User: The target is the bromodomain of Arabidopsis thaliana transcription factor GTE2.

Target sequence: KVLKSMMTTCGQILVKLMKHKWSWVFLNPVDVVGLGLHDYHRIVDKPMDLGTVKMNLEKGLYRSPIDFASDVRLTFTNAMSYNPKGQDVYLMAEKLLSQFDVWFNPT

Starting minibinder: QTVLEEFEEAMRELKPRFTAGLLAREARSAGRPELSPAEAADLERRIDAFMQRILDQAIRLLASA

Backbone model:
């Protein structure tokens, strides 16, 4: 059916995104404690990462492609909110967000 | 060159600036211009563990694709 096909396409886009060389920073939840990010939760309201998106997609937790895309975009906008503009992680998030939009918006 | 090899290369390229940034951030949080050698070594070990966990997760996530 059309919705199932659309969600399959979302999964294919996610795989392409996770294979990008700069996605490594975003594959797991941010290790707030291990990395000493004492202010992370004050700045980032809803942590998100591509691994969690993949798990949610597999569990059927996204009702539509829009809900899927919201979490993918949140992954990168969180990093752009936390990291100063021009910092490497900010630039990586910015690039991946732009690439995701290219792949997703025709969908 | 495999996706995992590309991840390792990208991580290696970024690691010095990533590590320096986190060390500076931790020193600032402690109210000092820099961490003691022991404190820096401890944070560096945690950063190394973090990067290893990313490689492990990449194997799991890409293998399930």
């Amino acid at each position: 059916k059309v919705l199932k096909s659309m969600m399959t396409t979302c999964g294919q886009i996610l795989v392409k995104l996770m294979k990008h060389k700069w996605s490594w920073v975003f594959l797991n939840p941010v290790d707030v404690v291990g990395l000493g990010l004492h202010d992370y939760h004050r700045i980032v309201d809803k942590p998100m990462d591509l691994g969690t998106v993949k798990m949610n997609l597999e569990k059927g937790l996204y009702r539509s492609p829009i809900d899927f895309a919201s979490d993918v975009r949140l992954t990168f906008t969180n990093a752009m909110s936390y990291n100063p503009k021009g910092q490497d992680v900010y630039l990586m998030a910015e690039k991946l967000l732009s690439q995701f939009d290219v792949w997703f918006n025709p969908t | 060159q495999t996706v995992l090899e590309e991840f390792e290369e990208a991580m290696r390229e970024l690691k010095p600036r990533f590590t320096a940034g986190l060390l500076a951030r931790e020193a600032r949080s402690a109210g000092r211009p820099e961490l003691s050698p022991a404190e820096a070594a401890d944070l560096e070990r945690r950063i190394d563990a973090f990067m290893q966990r990313i490689l492990d997760q990449a194997i799991r996530l890409l293998a399930s694709a």

The structures and binding effects here are computed estimates, which only experiments could confirm.

In the binder's first helix, Met11 rests against target Trp24. What's the effect of M11Q on binding?

Advisor: Neutral, by prediction. Gln11 also lies against that ring, so a side chain of similar length seems to serve equally well. The starting design remains the parent, the best so far and the base for further mutations.

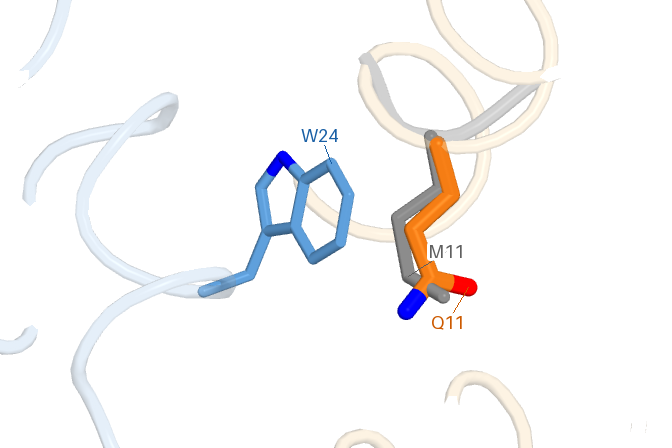
M11Q beside target Trp24, with the old side chain gray, the new one orange and target residues blue. Dashes in these pictures mark polar contacts in a single prediction; the description keeps to bonds found in a majority of the models.

User: Binder Arg53, in the second helix, forms a salt bridge with target Asp31. Would R53N strengthen the binder's grip?

Advisor: No, predicted binding stays roughly where it was. Asn53 trades the bridge for a backbone hydrogen bond with target Asn28, perhaps an even exchange. The parent keeps Arg53.

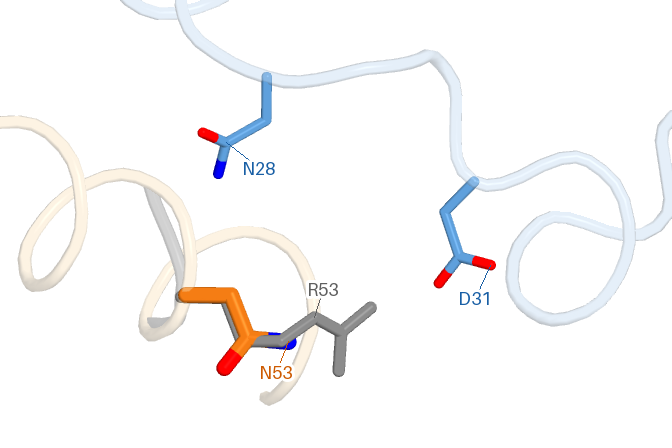
R53N with target Asn28 and Asp31.

User: Binder Phe7, in the first helix, touches target Lys21, Trp24 and Leu27, while Arg46, in the second, hydrogen-bonds to the backbone of target Gly34. What does F7P/R46K do to the strength of the complex?

Advisor: It weakens it greatly in the prediction, leaving no reliable binding arrangement, and the pair is dropped. Proline removes an aromatic ring and tends to disrupt helices, making it the likelier cause, though the mutations aren't separated.

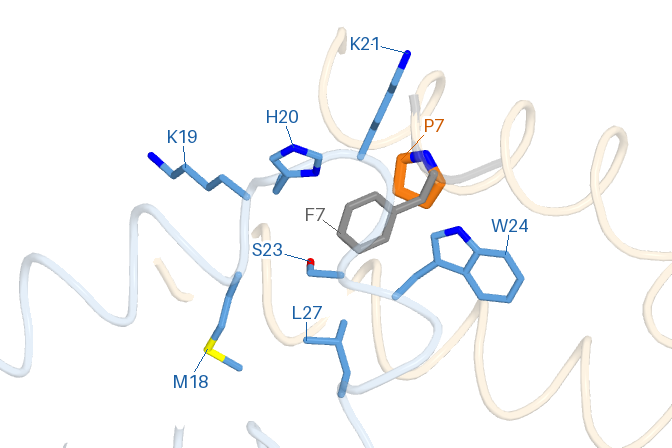
F7P with target residues including Lys21, Trp24 and Leu27.

User: On the binder's first helix, Val3 contacts target Lys19 and Arg17 pairs with target Asp88. What's the effect of V3Y/R17V?

Advisor: Negative, as computed, so the parent stands. The binder's placement becomes uncertain. Losing the salt bridge or fitting in a bulky tyrosine could each be responsible.

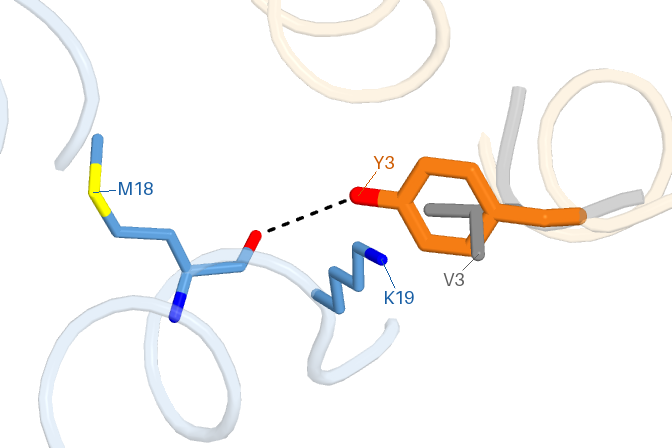
V3Y near target Met18 and Lys19.

User: Binder Gly21, in the first helix, has no consistent contact, and Leu61, in the second, meets target Met18, Leu27 and Lys54. Would G21Y/L61F strengthen the grip?

Advisor: Yes, it is predicted to strengthen binding, and this design becomes the parent. Tyr21 reaches target Gln87, while Phe61 lies against target Val15, Met18, Lys19 and Lys54. The rings probably bury more surface, but this comparison cannot divide the credit.

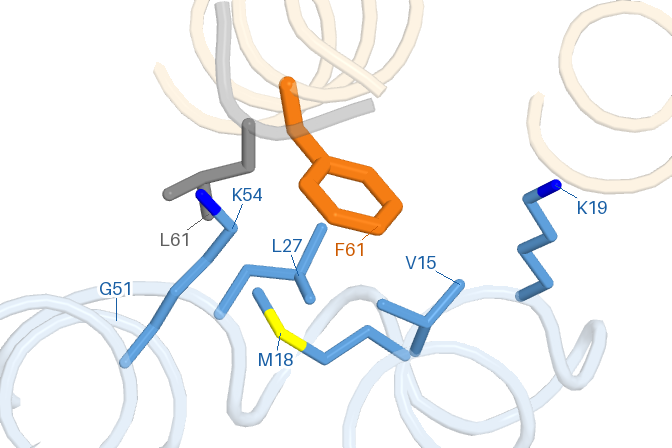
L61F among target Val15, Met18, Lys19, Leu27 and Lys54.

User: Binder Arg25, in the first helix, makes a salt bridge to target Asp39 and both touches and hydrogen-bonds to target Tyr82. What does R25E do to the complex?

Advisor: It sharply weakens predicted binding and is rejected. No dependable bound structure emerges, but placing a negative charge near target Asp39 plausibly turns attraction into repulsion.

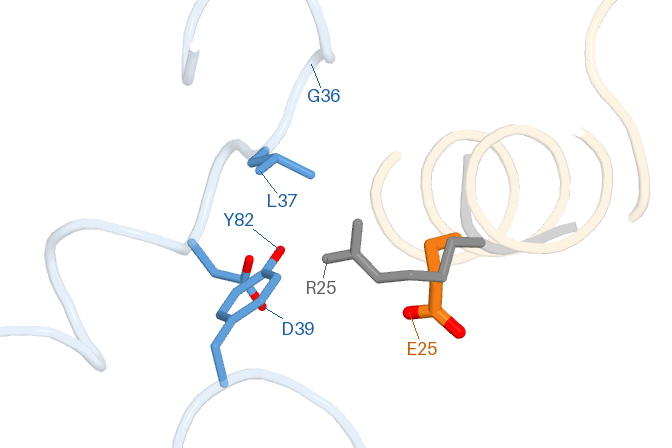
R25E with target Gly36, Leu37, Asp39 and Tyr82.

User: Binder Leu43, in the second helix, only grazes target Gly34 and Leu35. What's the effect of changing it along with that same arginine, in R25H/L43I?

Advisor: Strongly negative in the prediction, so neither mutation is kept. The binder has no clear placement to interpret. Histidine may fit poorly near target Asp39 and Tyr82, or the beta-branched isoleucine may disturb its helix.

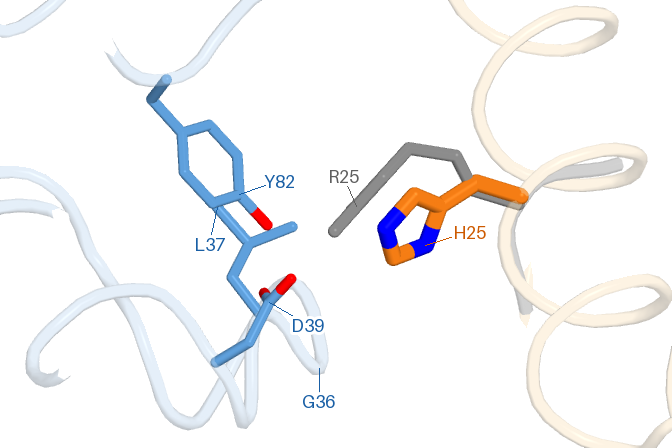
R25H with target Gly36, Leu37, Asp39 and Tyr82.

User: Binder Ile54, in the second helix, leans on target Trp24. Would I54Q tighten the grip?

Advisor: Yes, modelled binding is much stronger, making this the new parent. Gln54 still touches target Trp24 and adds hydrogen bonds to Asn28 and the backbone of Trp24 and Val25. Nearby, binder Gln57 gains a bond to the backbone of target Leu27. The new amide apparently satisfies polar groups that isoleucine cannot.

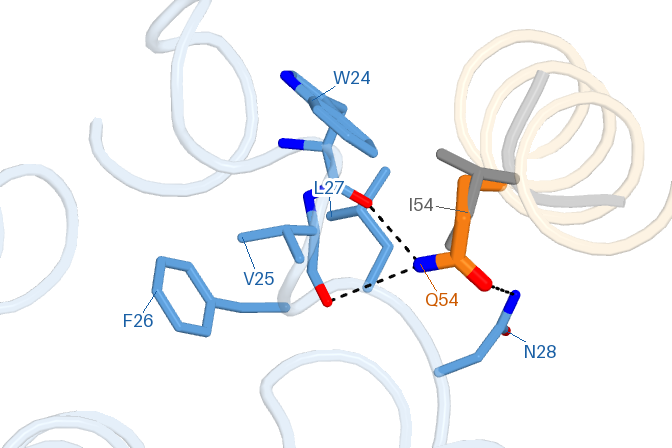
I54Q beside the target stretch from Trp24 to Asn28.

User: In this parent, binder Arg25 still engages target Asp39 and Tyr82. What does R25I do to the strength of the complex?

Advisor: Nothing notable is predicted, and Arg25 stays. Ile25 only brushes target Gly36, Leu37 and Tyr82, but binder Tyr21 gains a hydrogen bond to target Asn83 and contact with Pro84, which may compensate. The salt bridge thus looks dispensable, at least with Gln54 present, so its loss alone may not explain the glutamate and histidine designs.

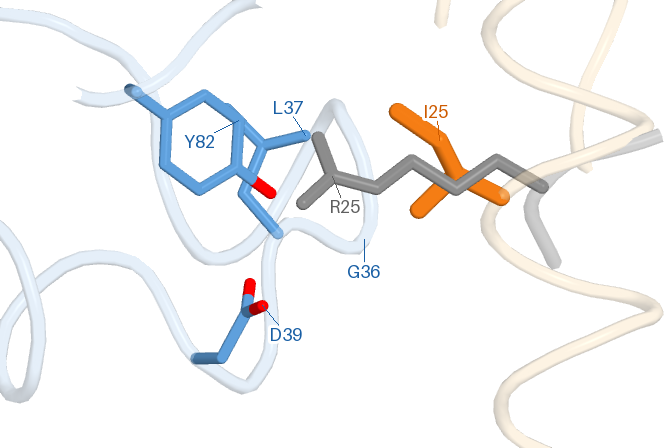
R25I with target Gly36, Leu37, Asp39 and Tyr82.

User: Binder Phe61 sits against target Val15, Met18, Lys19 and Lys54. What's the effect of reverting it with F61L?

Advisor: Negative, by prediction, so Phe61 is retained. Leucine regains target Leu27 but loses Val15 and Lys19. With binder Tyr21 unchanged, this isolates a benefit from phenylalanine, probably its broader coverage of that target helix.

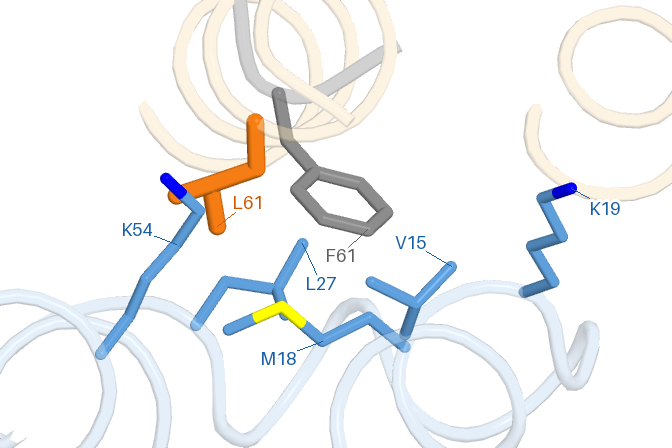
F61L among target Val15, Met18, Lys19, Leu27 and Lys54.

User: Binder Leu14, in the first helix, contacts target Trp24, Asp88 and Met92. Would L14Q strengthen the grip?

Advisor: Yes, computed binding improves, and this design takes over as parent. Gln14 hydrogen-bonds to target Trp24 and stays against Met92. Binder Tyr21 also picks up target Pro84, and binder Phe50 picks up target Val25. An amide likely suits this partly polar spot better than a pure hydrocarbon.

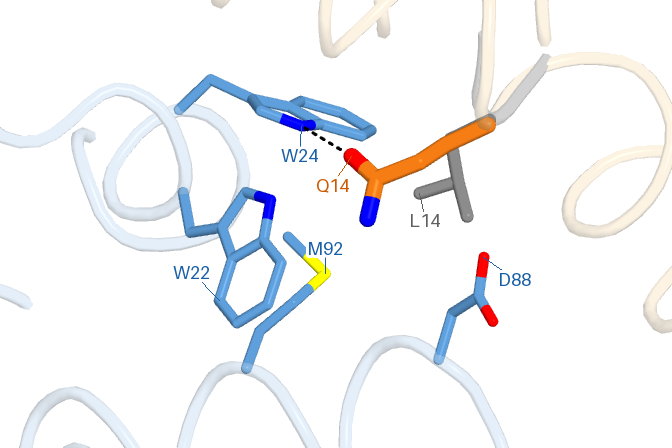
L14Q with target Trp22, Trp24, Asp88 and Met92.

User: Binder Leu43 makes just glancing contact with target Gly34 and Leu35. What does L43H do to the complex?

Advisor: Little, as modelled, and the parent is unchanged. His43 hydrogen-bonds to the backbone of target Leu35, while binder Arg46 loses its bond to the backbone of target Val33. The gain and loss may cancel.

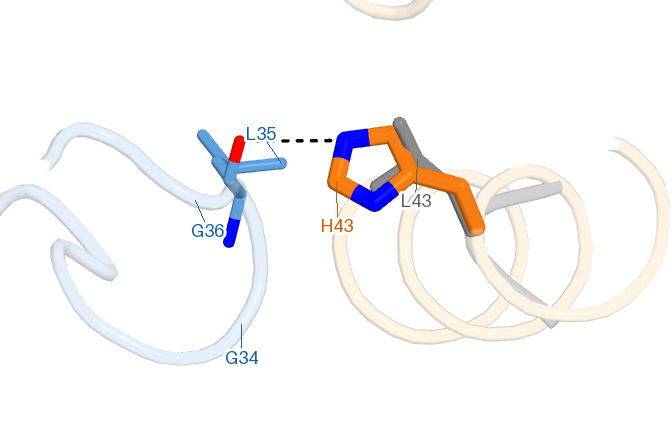
L43H beside target Gly34, Leu35 and Gly36.

User: Gln1, at the binder's N-terminal tip, has no stable partner on the target. What's the effect of Q1R?

Advisor: Neutral in the prediction, so it isn't adopted. Arg1 finds no partner either, presumably because it lies too far from the interface.

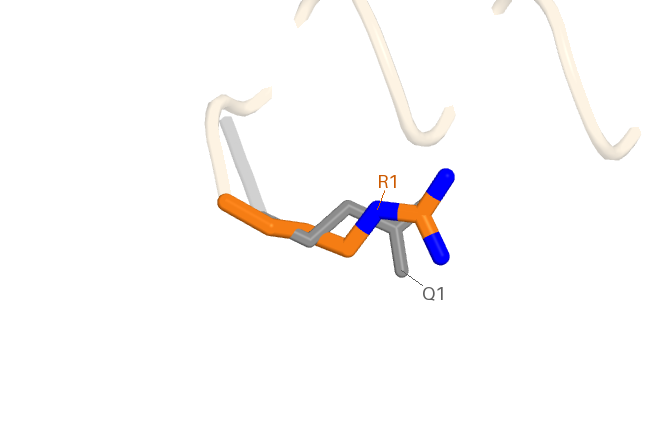
Q1R, with no target residue near enough to be drawn.

User: Binder Phe18, in the first helix, presses on target Val89. Would F18T improve the grip?

Advisor: No, the predicted grip is far weaker, and Phe18 stays. Thr18 makes no lasting contact with the target. It is probably too short and polar to cover the hydrophobic surface that the ring reaches.

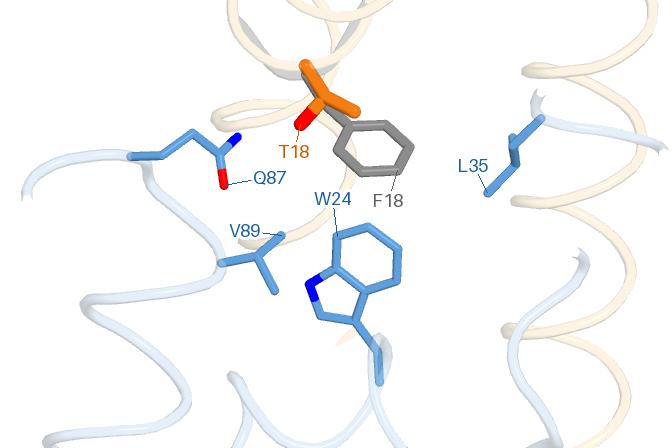
F18T with target Trp24, Leu35, Gln87 and Val89.

User: Binder Gln57, in the second helix, lies along target Leu27 and Asn28, hydrogen-bonding to both. What does Q57L do to the strength of the complex?

Advisor: Nothing notable, as computed, and the parent keeps Gln57. Leu57 gives up the hydrogen bonds but still touches target Asn28. Those bonds may add little over bonding to water, or shifts in contacts elsewhere may offset them.

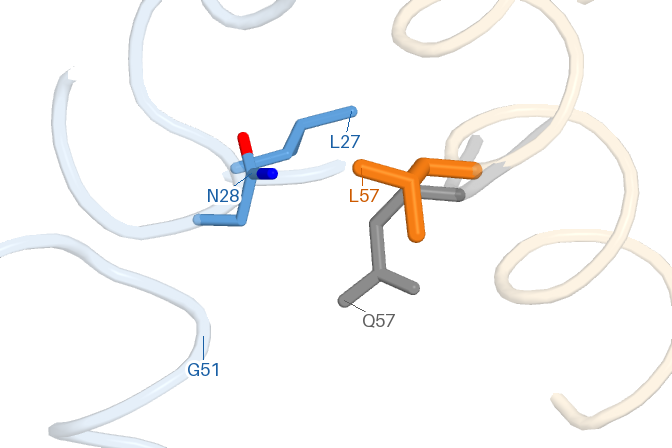
Q57L near target Leu27, Asn28 and Gly51.

User: Binder Phe50, in the second helix, nestles against target Val25, Asp31 and Leu35. What's the effect of F50E?

Advisor: Strongly negative for predicted binding, so it is discarded. Glu50 still touches target Leu35 but brings its negative charge close to Asp31. Repulsion and lost hydrophobic packing probably both contribute.

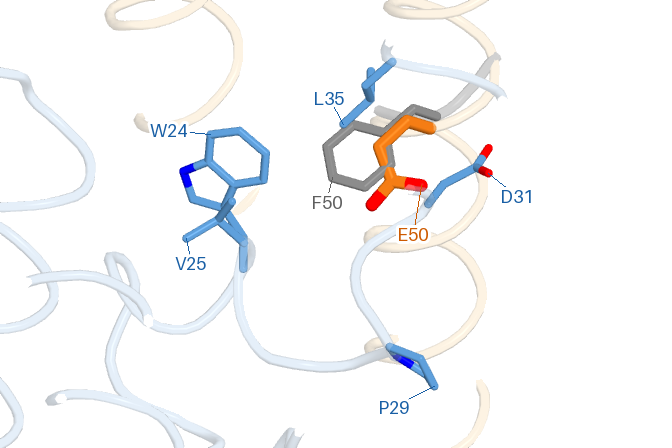
F50E with target residues including Val25, Asp31 and Leu35.

User: Binder Phe7 now contacts target Lys19, His20, Lys21 and Trp24. Would F7A strengthen the grip?

Advisor: No, it is expected to weaken it, and Phe7 remains. Ala7 scarcely reaches target Lys21 and Trp24. Since alanine suits helices, the ring's packing itself seems to matter, which also fits the F7P/R46K result.

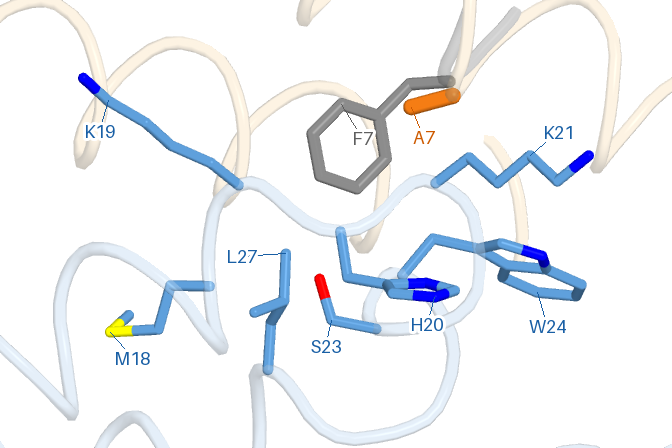
F7A with target residues including Lys19, His20, Lys21 and Trp24.

User: Which design ranks highest, and what does this target want from a binder?

Advisor: The best carries L14Q/G21Y/I54Q/L61F and is predicted to bind far better than the start, with a confidently modelled interface.

Its sequence: QTVLEEFEEAMREQKPRFTAYLLAREARSAGRPELSPAEAADLERRIDAFMQRQLDQAIRFLASA

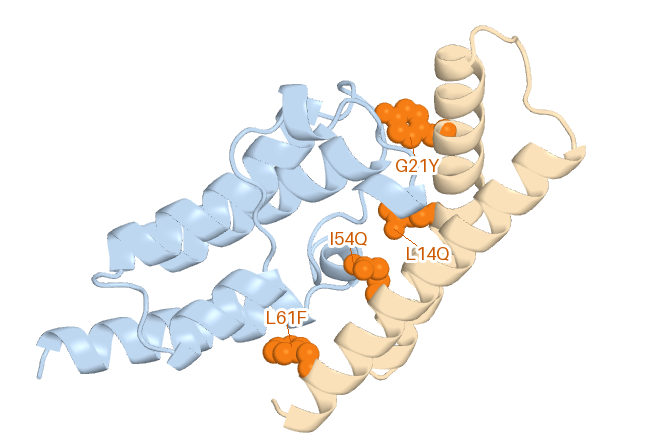
The whole final complex, with the target pale blue, the binder pale orange and side chains that differ from the start as orange spheres.

The predictions favor aromatic packing from both binder helices: Phe7 against target Lys19 to Lys21 and Trp24, Phe18 on target Val89, Phe50 on target Val25 and Leu35, and Phe61 across target Val15, Met18 and Lys19. Around target Trp24, they prefer glutamines at binder positions 14 and 54, which combine packing with hydrogen bonds. Binder Tyr21 adds contact with target Pro84 and Gln87, though its own contribution is never isolated.

The substitutions tried at binder positions 1, 11, 53 and 57 make little predicted difference, as do histidine at 43 and isoleucine at 25. The predictions argue against shrinking the phenylalanines, against acidic side chains at binder positions 25 and 50, which face target Asp39 and Asp31, and, less certainly, against proline at position 7.